Side-chain replacements in a nanobody against a toxin-antitoxin protein

The starting design is a nanobody that lies with its CDR1 loop along a strand of its target, a component of a toxin-antitoxin plasmid stabilization module from Micromonosporaceae. All structures and binding outcomes here are computed predictions, and none has been measured in an experiment.

Target sequence: MGKRVARDEFLSLPEAGQAALHDLFTRYENGRERAGEVEPVKDTDLWEFRVQVGTNPFRAYFFKDGPKYVIVVVCTYKNQRKMSKTDKSTARRRMASWRAQGVD

Starting nanobody: QVQLVESGGGMVQPGGSLRLSCAASGFTFFFRLESWVRRAPGKGPEWVSTIEWDGSEKSYADSVKGRFTISRDNAKNTLYLQMNSLKPEDTALYYCARGYLFGGSYFYSHWGQGTQVTVSS

A model of the two together, with the target as the first chain:
């Protein structure tokens, strides 16, 4: 079963959001993320990449699989301050699927 | 701090084989890719091959299809290029790079220092 649904979500974001998230991924790889850009999601094993392009917020929710992998499980572009209940449920389900079967 | 270090270059006769390695430190992201890019003497950079981090998608320049194979060992965080049936035209400095595809173009955030491949009789 090949492609990841979160990858499709990322590719469906506006191009400005994709570019901004890629820039943040690079900053994170180099230990140079800025304050507020990477935050834990309360009461979960999830973390959140946060960027804004103009008034448009973009989010990528991830977990770490060991010391080497950052696994993005949800990408969204919604004008919301907190991760929605639906997105949280989806992210937790995808994380569990990854842990049980590897890449989904 | 992501670092990329190539190895495995050398001198080989036409028809020979070499396997290049690129050891990566740091994280590997879902949605990112790794490529081999080569620079022949007096020429600009030429894209050779790309693999997505999970190995599901691989692509090759027409000039190397059927002869070169890209692969990745995720446990070792290491990228490989198996080069068979080498030709003098393959002589170049070979770089590994990490980046992403955007707007039909590859954008590379990290590069190795390169490893030299020389194919001559």
């Amino acid at each position: 079963m090949g492609k990841r649904v979160a990858r499709d979500e990322f590719l469906s974001l506006p191009e400005a959001g994709q570019a901004a998230l890629h820039d943040l991924f690079t900053r994170y790889e180099n230990g140079r993320e800025r304050a507020g850009e990477v935050e834990p999601v309360k009461d979960t094993d999830l973390w959140e990449f946060r960027v804004q392009v103009g008034t448009n917020p973009f989010r990528a929710y991830f977990f770490k699989d060991g010391p080497k992998y950052v696994i993005v499980v949800v990408c969204t572009y919604k004008n919301q301050r907190k991760m929605s209940k639906t997105d949280k449920s989806t992210a937790r389900r995808r994380m569990a699927s990854w842990r049980a079967q590897g890449v989904d | 701090q992501v670092q990329l270090v190539e190895s495995g270059g050398g001198m080989v006769q036409p028809g020979g084989s070499l396997r290049l390695s690129c050891a990566a430190s740091g994280f590997t992201f879902f949605f990112r890719l790794e490529s081999w890019v080569r620079r022949a003497p007096g020429k600009g950079p030429e894209w050779v091959s790309t693999i997505e981090w999970d190995g599901s998608e691989k692509s090759y320049a027409d000039s190397v299809k059927g002869r070169f194979t890209i692969s990745r060992d995720n446990a070792k965080n290491t990228l490989y290029l198996q080069m068979n049936s080498l030709k003098p035209e393959d002589t170049a400095l070979y770089y590994c790079a990490r980046g992403y595809l955007f707007g039909g173009s590859y954008f590379y955030s990290h590069w190795g220092q390169g490893t030299q491949v020389t194919v001559s009789s």

Residues are numbered sequentially along each chain, without an antibody numbering scheme. In CDR1, T28 makes backbone hydrogen bonds with target K68 and V70, and F30 does so with target V70. Binder F27, F29 and F31 pack against a largely hydrophobic surface that includes target F10, F25, Y28, F49, V70 and V72. Binder R32 rests on target F25, hydrogen bonds to T26 and forms a salt bridge with E29.

In CDR2, E52 pairs with target R7, and W53 lies against target W98. CDR3 follows the target's helical surface, with Y100 on target H22, F102 on target E15, Q18 and A19, S109 on target T26, and H110 on target E29 and N30. Each variant changes the binder and is compared with the best design so far, initially this one.

The first variant combines R32Q and S109H and is predicted to be strongly deleterious. Glutamine lacks the charge that pairs R32 with target E29, and histidine adds bulk where serine meets target T26. Either could be responsible, and no reliable pose is available to tell them apart.

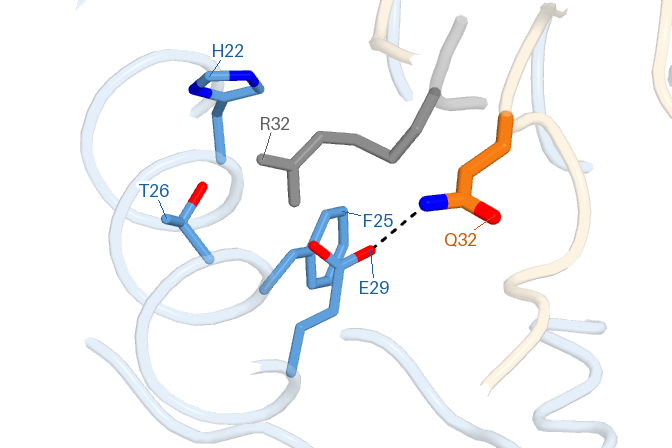
R32Q beside target H22, F25, T26 and E29, with the old side chain in gray, the new one in orange and target residues in blue. Dashes in these pictures mark polar contacts in a single prediction; a bond that most other predictions lack is treated as absent in the text.

Together, R32M, W53F and S109N are also predicted to be strongly deleterious. The binder's placement becomes uncertain. Methionine keeps a long side chain but cannot reproduce arginine's salt bridge. The lost charge is a suspect shared with the previous variant, although the residues facing target W98 and T26 change too.

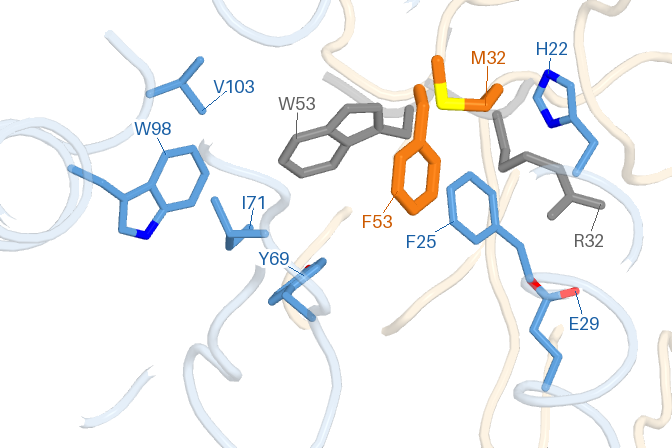
R32M and W53F laid onto the earlier pose, near target F25, E29, Y69 and W98.

For F27P with H110Q, the prediction is strongly deleterious. Proline removes the ring that lies on target Y28 and V70 and constrains the backbone just before CDR1 pairs with the strand. Glutamine may not preserve histidine's hydrogen bond to target N30. Without a dependable model of the complex, both explanations remain inferences.

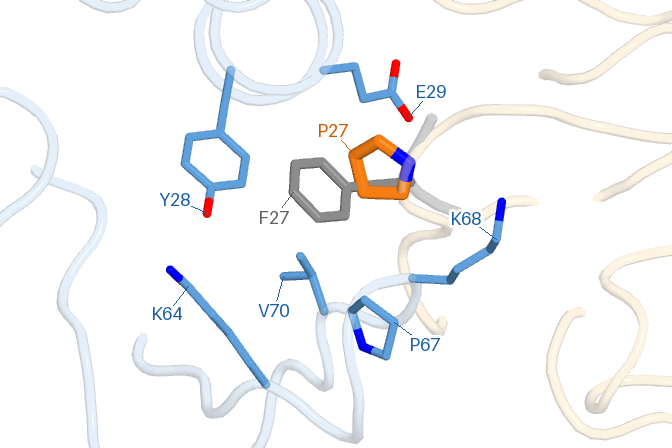
F27P with nearby target residues, including Y28, E29, K68 and V70.

A variant carrying W53Y, D54N and Y100F is predicted to be deleterious. It alters the rings that meet target W98 and H22, along with an aspartate that has no steady partner. No trustworthy pose emerges, and the effect cannot be assigned to one replacement.

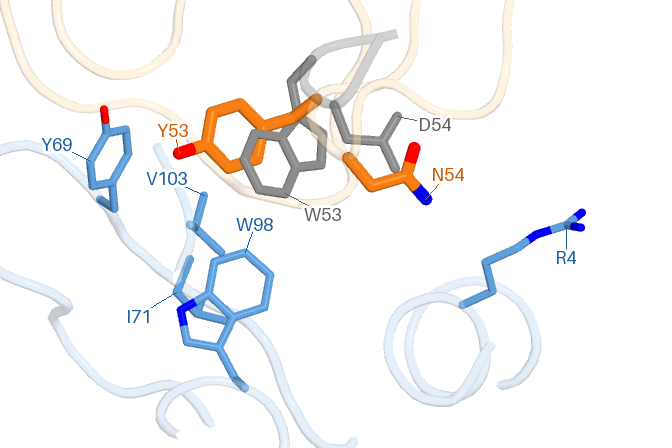
W53Y and D54N near target R4, Y69, I71, W98 and V103.

On its own, Y100F is predicted to be deleterious. The only difference is the hydroxyl on the ring that packs against target H22. This suggests that a polar group is useful here, although the tyrosine shows no hydrogen bond to the target and the phenylalanine cannot be placed with confidence.

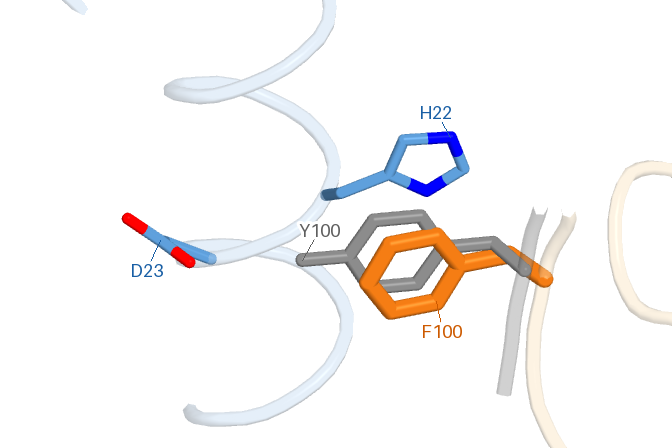
Y100F beside target H22 and D23.

The pair D54S and Y100T is predicted to be beneficial. Threonine retains the packing on target H22, adds a hydrogen bond to it and also reaches target F10, while S54 only grazes target D104. Elsewhere, binder F29 and F30 gain contacts with target V72 and Y69, respectively, and binder V2 gains a backbone hydrogen bond to target N30. A hydroxyl on a short side chain plausibly suits the histidine, but the replacements are not separated. Both are carried forward in the best design so far.

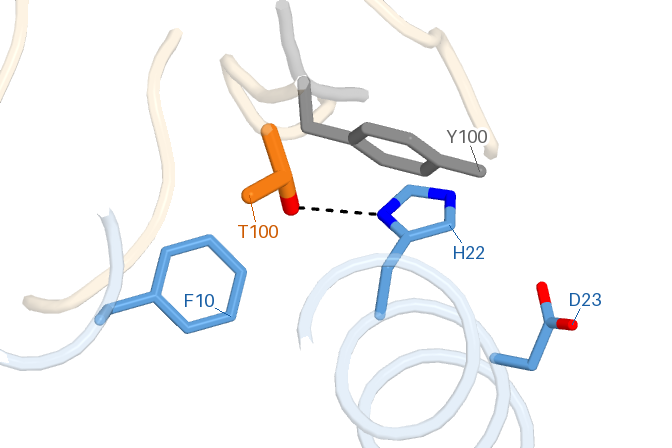
Y100T with target F10, H22 and D23.

Adding W53F is predicted to be beneficial as well. In the design it modifies, W53 lies against target R7, whereas the smaller phenylalanine has no consistent target contact. The contacts therefore do not explain the gain. W53F joins D54S and Y100T in the best design so far.

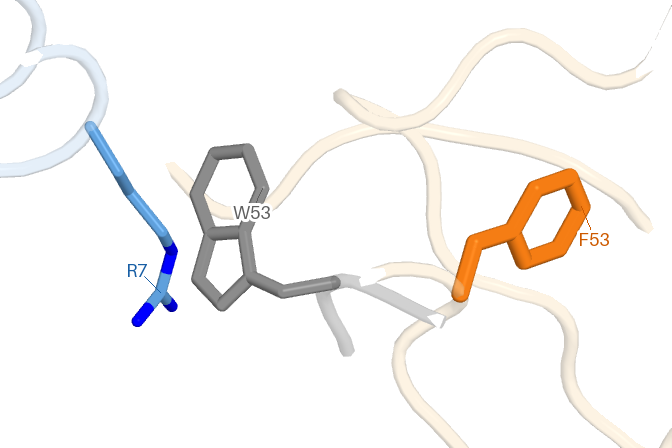
W53F and target R7.

Combining F30N with the reversion T100Y is predicted to be strongly deleterious. Asparagine removes a ring that packs on target Y69, I71 and V103, and tyrosine displaces the threonine that hydrogen bonds to target H22. The complex is no longer modelled reliably, and either change could contribute.

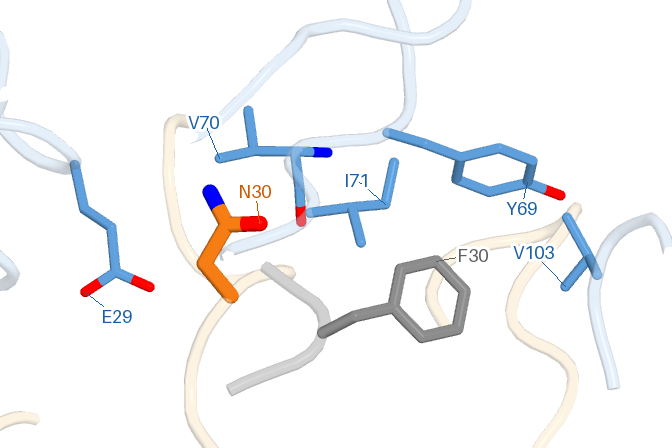
F30N laid onto the earlier pose, near target Y69, V70, I71 and V103.

T28Y with E52Y gives a strongly deleterious prediction. Binder Y28 keeps the backbone bonds to target K68 and V70, but Y52 merely packs on target R7, where glutamate forms a salt bridge. Binder V2 also loses its bond to target N30, and F102 its contact with target F10. New contacts, including a backbone hydrogen bond from binder N74 to target Y69, apparently do not compensate. The lost charge pair is one possible cause.

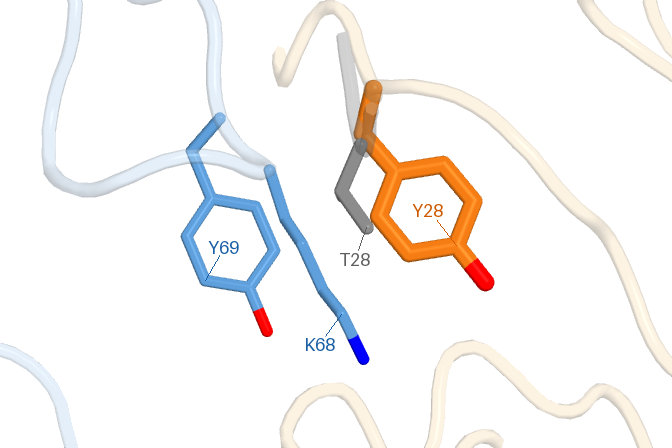
T28Y beside target K68 and Y69.

F30N alone is predicted to be strongly deleterious. Phenylalanine packs on target Y69, I71 and V103 while its backbone bonds to V70, but asparagine only brushes target K3, V70 and I71. The bond from binder V2 to target N30 disappears, as does a salt bridge between binder E57 and target R4. With these neighbours in the loop, the ring seems to help hold CDR1 against the strand.

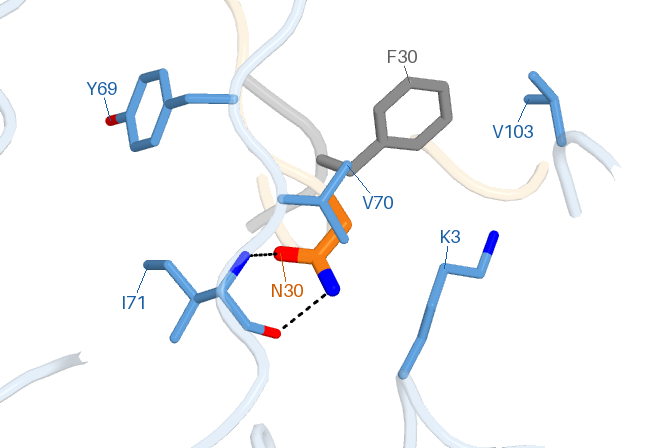
F30N among target K3, Y69, V70, I71 and V103.

The single replacement F31L is predicted to be deleterious. Leucine still contacts target R7, F10, F25 and V72, but loses the ring's contacts with target A6 and C75. In this setting, the smaller side chain probably fills the hydrophobic site less completely.

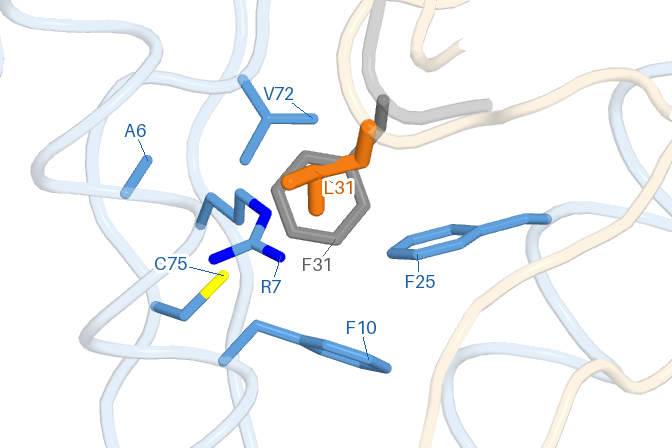
F31L among target A6, R7, F10, F25, V72 and C75.

Made together, F29L, F30N and F31L are predicted to be beneficial. L29 keeps the packing on target F25, F49, V70 and V72, giving up target E29. Binder N30 now holds the backbone pairing with target V70, packs on I71 and V72, and hydrogen bonds to the backbone of V72. L31 makes the same contacts as it does alone. Binder F53 gains packing on target Y69, and binder Q1 and V2 bond to the backbone of target N30 and E29, respectively. The earlier V2 bond is lost, along with the salt bridges from binder E52 to target R7 and binder R98 to target E29.

Two of these replacements are deleterious singly, so their effects depend on their neighbours. Perhaps a slimmer loop settles against the strand in a way that lets asparagine reach the backbone, although F29L is not tested alone. All three are carried forward in the best design so far.

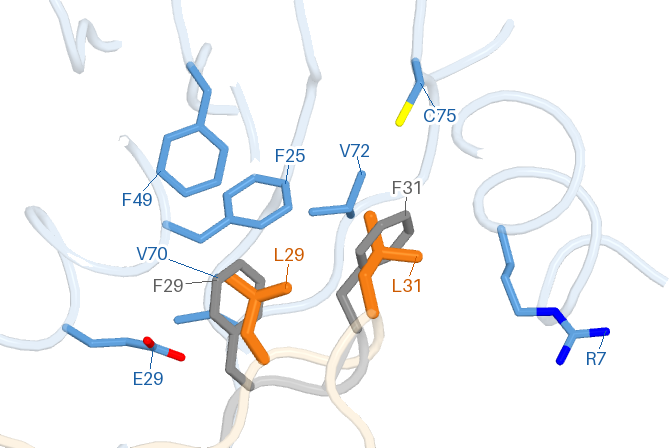
F29L and F31L with target residues including R7, F25, F49, V70 and V72.

N30G paired with F107L is predicted to be strongly deleterious. Glycine has no side chain to bond to the backbone of target V72, and it may loosen the loop. Leucine replaces a ring that only lightly touches target H22. The resulting pose is uncertain, so neither replacement can be singled out.

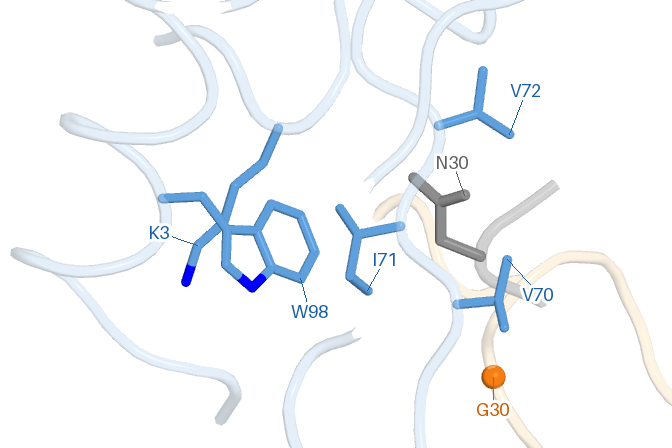
N30G laid onto the earlier pose, near target K3, V70, I71, V72 and W98.

The prediction for L29P, R98T and F102P together is strongly deleterious. Prolines replace the leucine on the hydrophobic surface and the ring that covers target F10, Q18, A19 and H22, while R98 has only a marginal contact with target E29. Lost packing and distorted loops are plausible causes, with no reliable structure to confirm them.

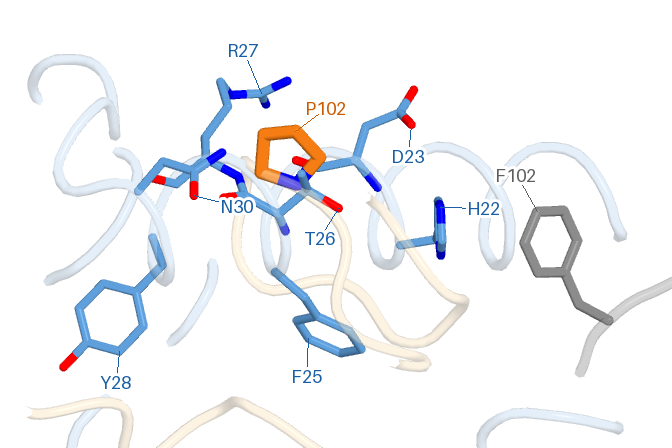
F102P laid onto the earlier pose, with target residues including H22, D23, F25 and T26.

A variant with R98F and F102M is predicted to be strongly deleterious. F98 finds no steady partner, and M102 keeps target F10, Q18 and H22 but loses A19. Binder Q1 also loses its bond to target N30, and R32 its packing on target F25. These more distant losses suggest that the binder shifts, through either replacement or both.

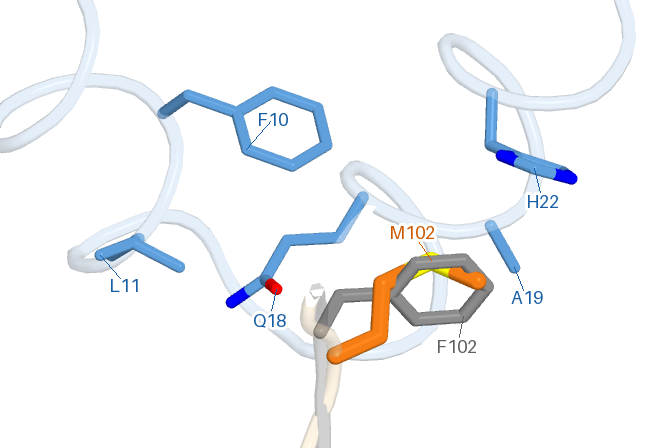
F102M beside target F10, L11, Q18, A19 and H22.

The reversion L31F, combined with F107S, is predicted to be strongly deleterious. The restored ring might crowd the remodelled CDR1 where leucine meets target F10, F25 and V72, but serine also removes a large side chain from CDR3. The pose is too uncertain to distinguish these effects.

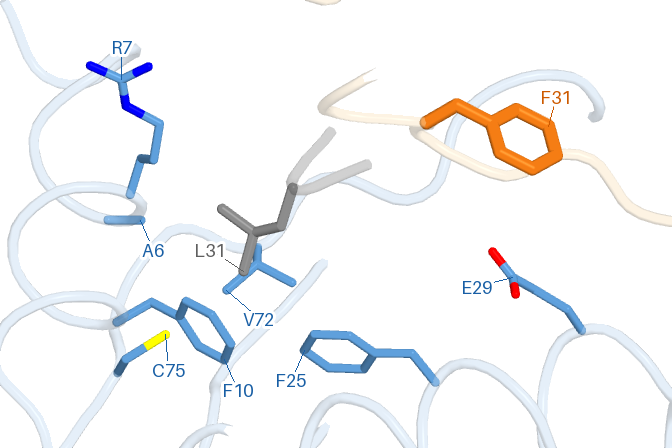
L31F laid onto the earlier pose, near target R7, F10, F25, V72 and C75.

By itself, F107S is predicted to be strongly deleterious. The binder can no longer be placed reliably, which the ring's faint contact with target H22 does not explain. F107 may instead support the shape of CDR3, a role that would also fit the variant containing F107L. The preceding result therefore cannot be taken as evidence against L31F.

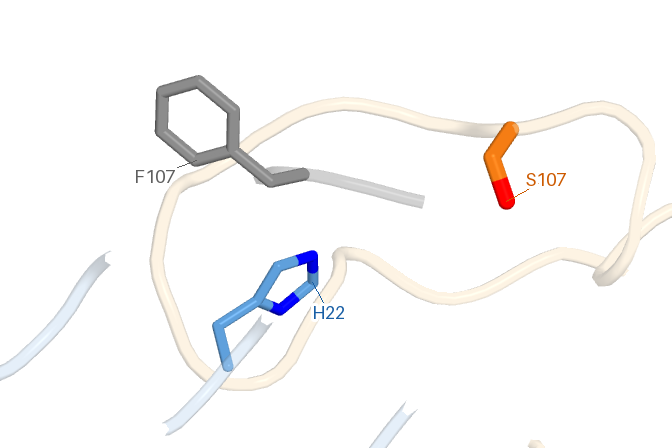
F107S laid onto the earlier pose, beside target H22.

The best design overall carries F29L, F30N, F31L, W53F, D54S and Y100T. It is predicted to be far better than the starting design, and its interface is modelled with confidence.

Final nanobody: QVQLVESGGGMVQPGGSLRLSCAASGFTLNLRLESWVRRAPGKGPEWVSTIEFSGSEKSYADSVKGRFTISRDNAKNTLYLQMNSLKPEDTALYYCARGTLFGGSYFYSHWGQGTQVTVSS

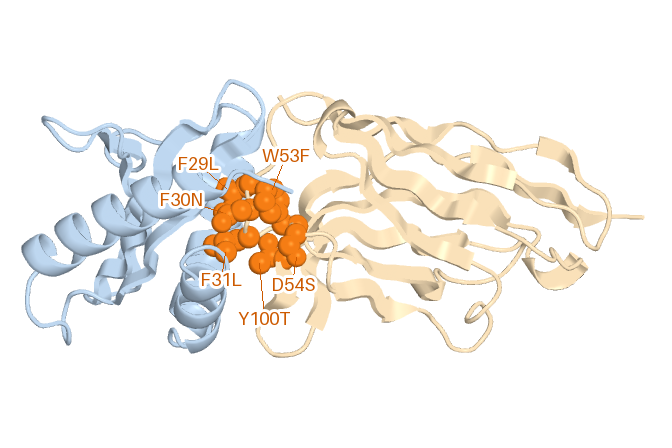
The whole final complex, with the target in pale blue, the binder in pale orange and the side chains that differ from the start as orange spheres.

For this target, the predictions favor a CDR1 that pairs its backbone with target K68 and V70 through binder positions 28 and 30, flanked by hydrophobic side chains at 27, 29 and 31. L29, N30 and L31 are favored as a set, while asparagine at 30 or leucine at 31 alone is disfavored in the phenylalanine-rich loop. In CDR2, phenylalanine is preferred to tryptophan at 53, and in the final complex it lies on target Y69, I71, W98 and V103.

Along the helical surface, the favored design mixes polar contacts with packing. It has arginine at 32 for target H22, T26 and E29, a small hydroxyl-bearing residue at 100 for target H22, and an aromatic ring at 102 over target F10, Q18 and A19, although the support for these choices comes from combined replacements. With the same caution, the predictions argue against proline or glycine at the contacting loop positions tried, and against removing the charge at 32. They also favor keeping phenylalanine at binder position 107, even though it hardly meets the target.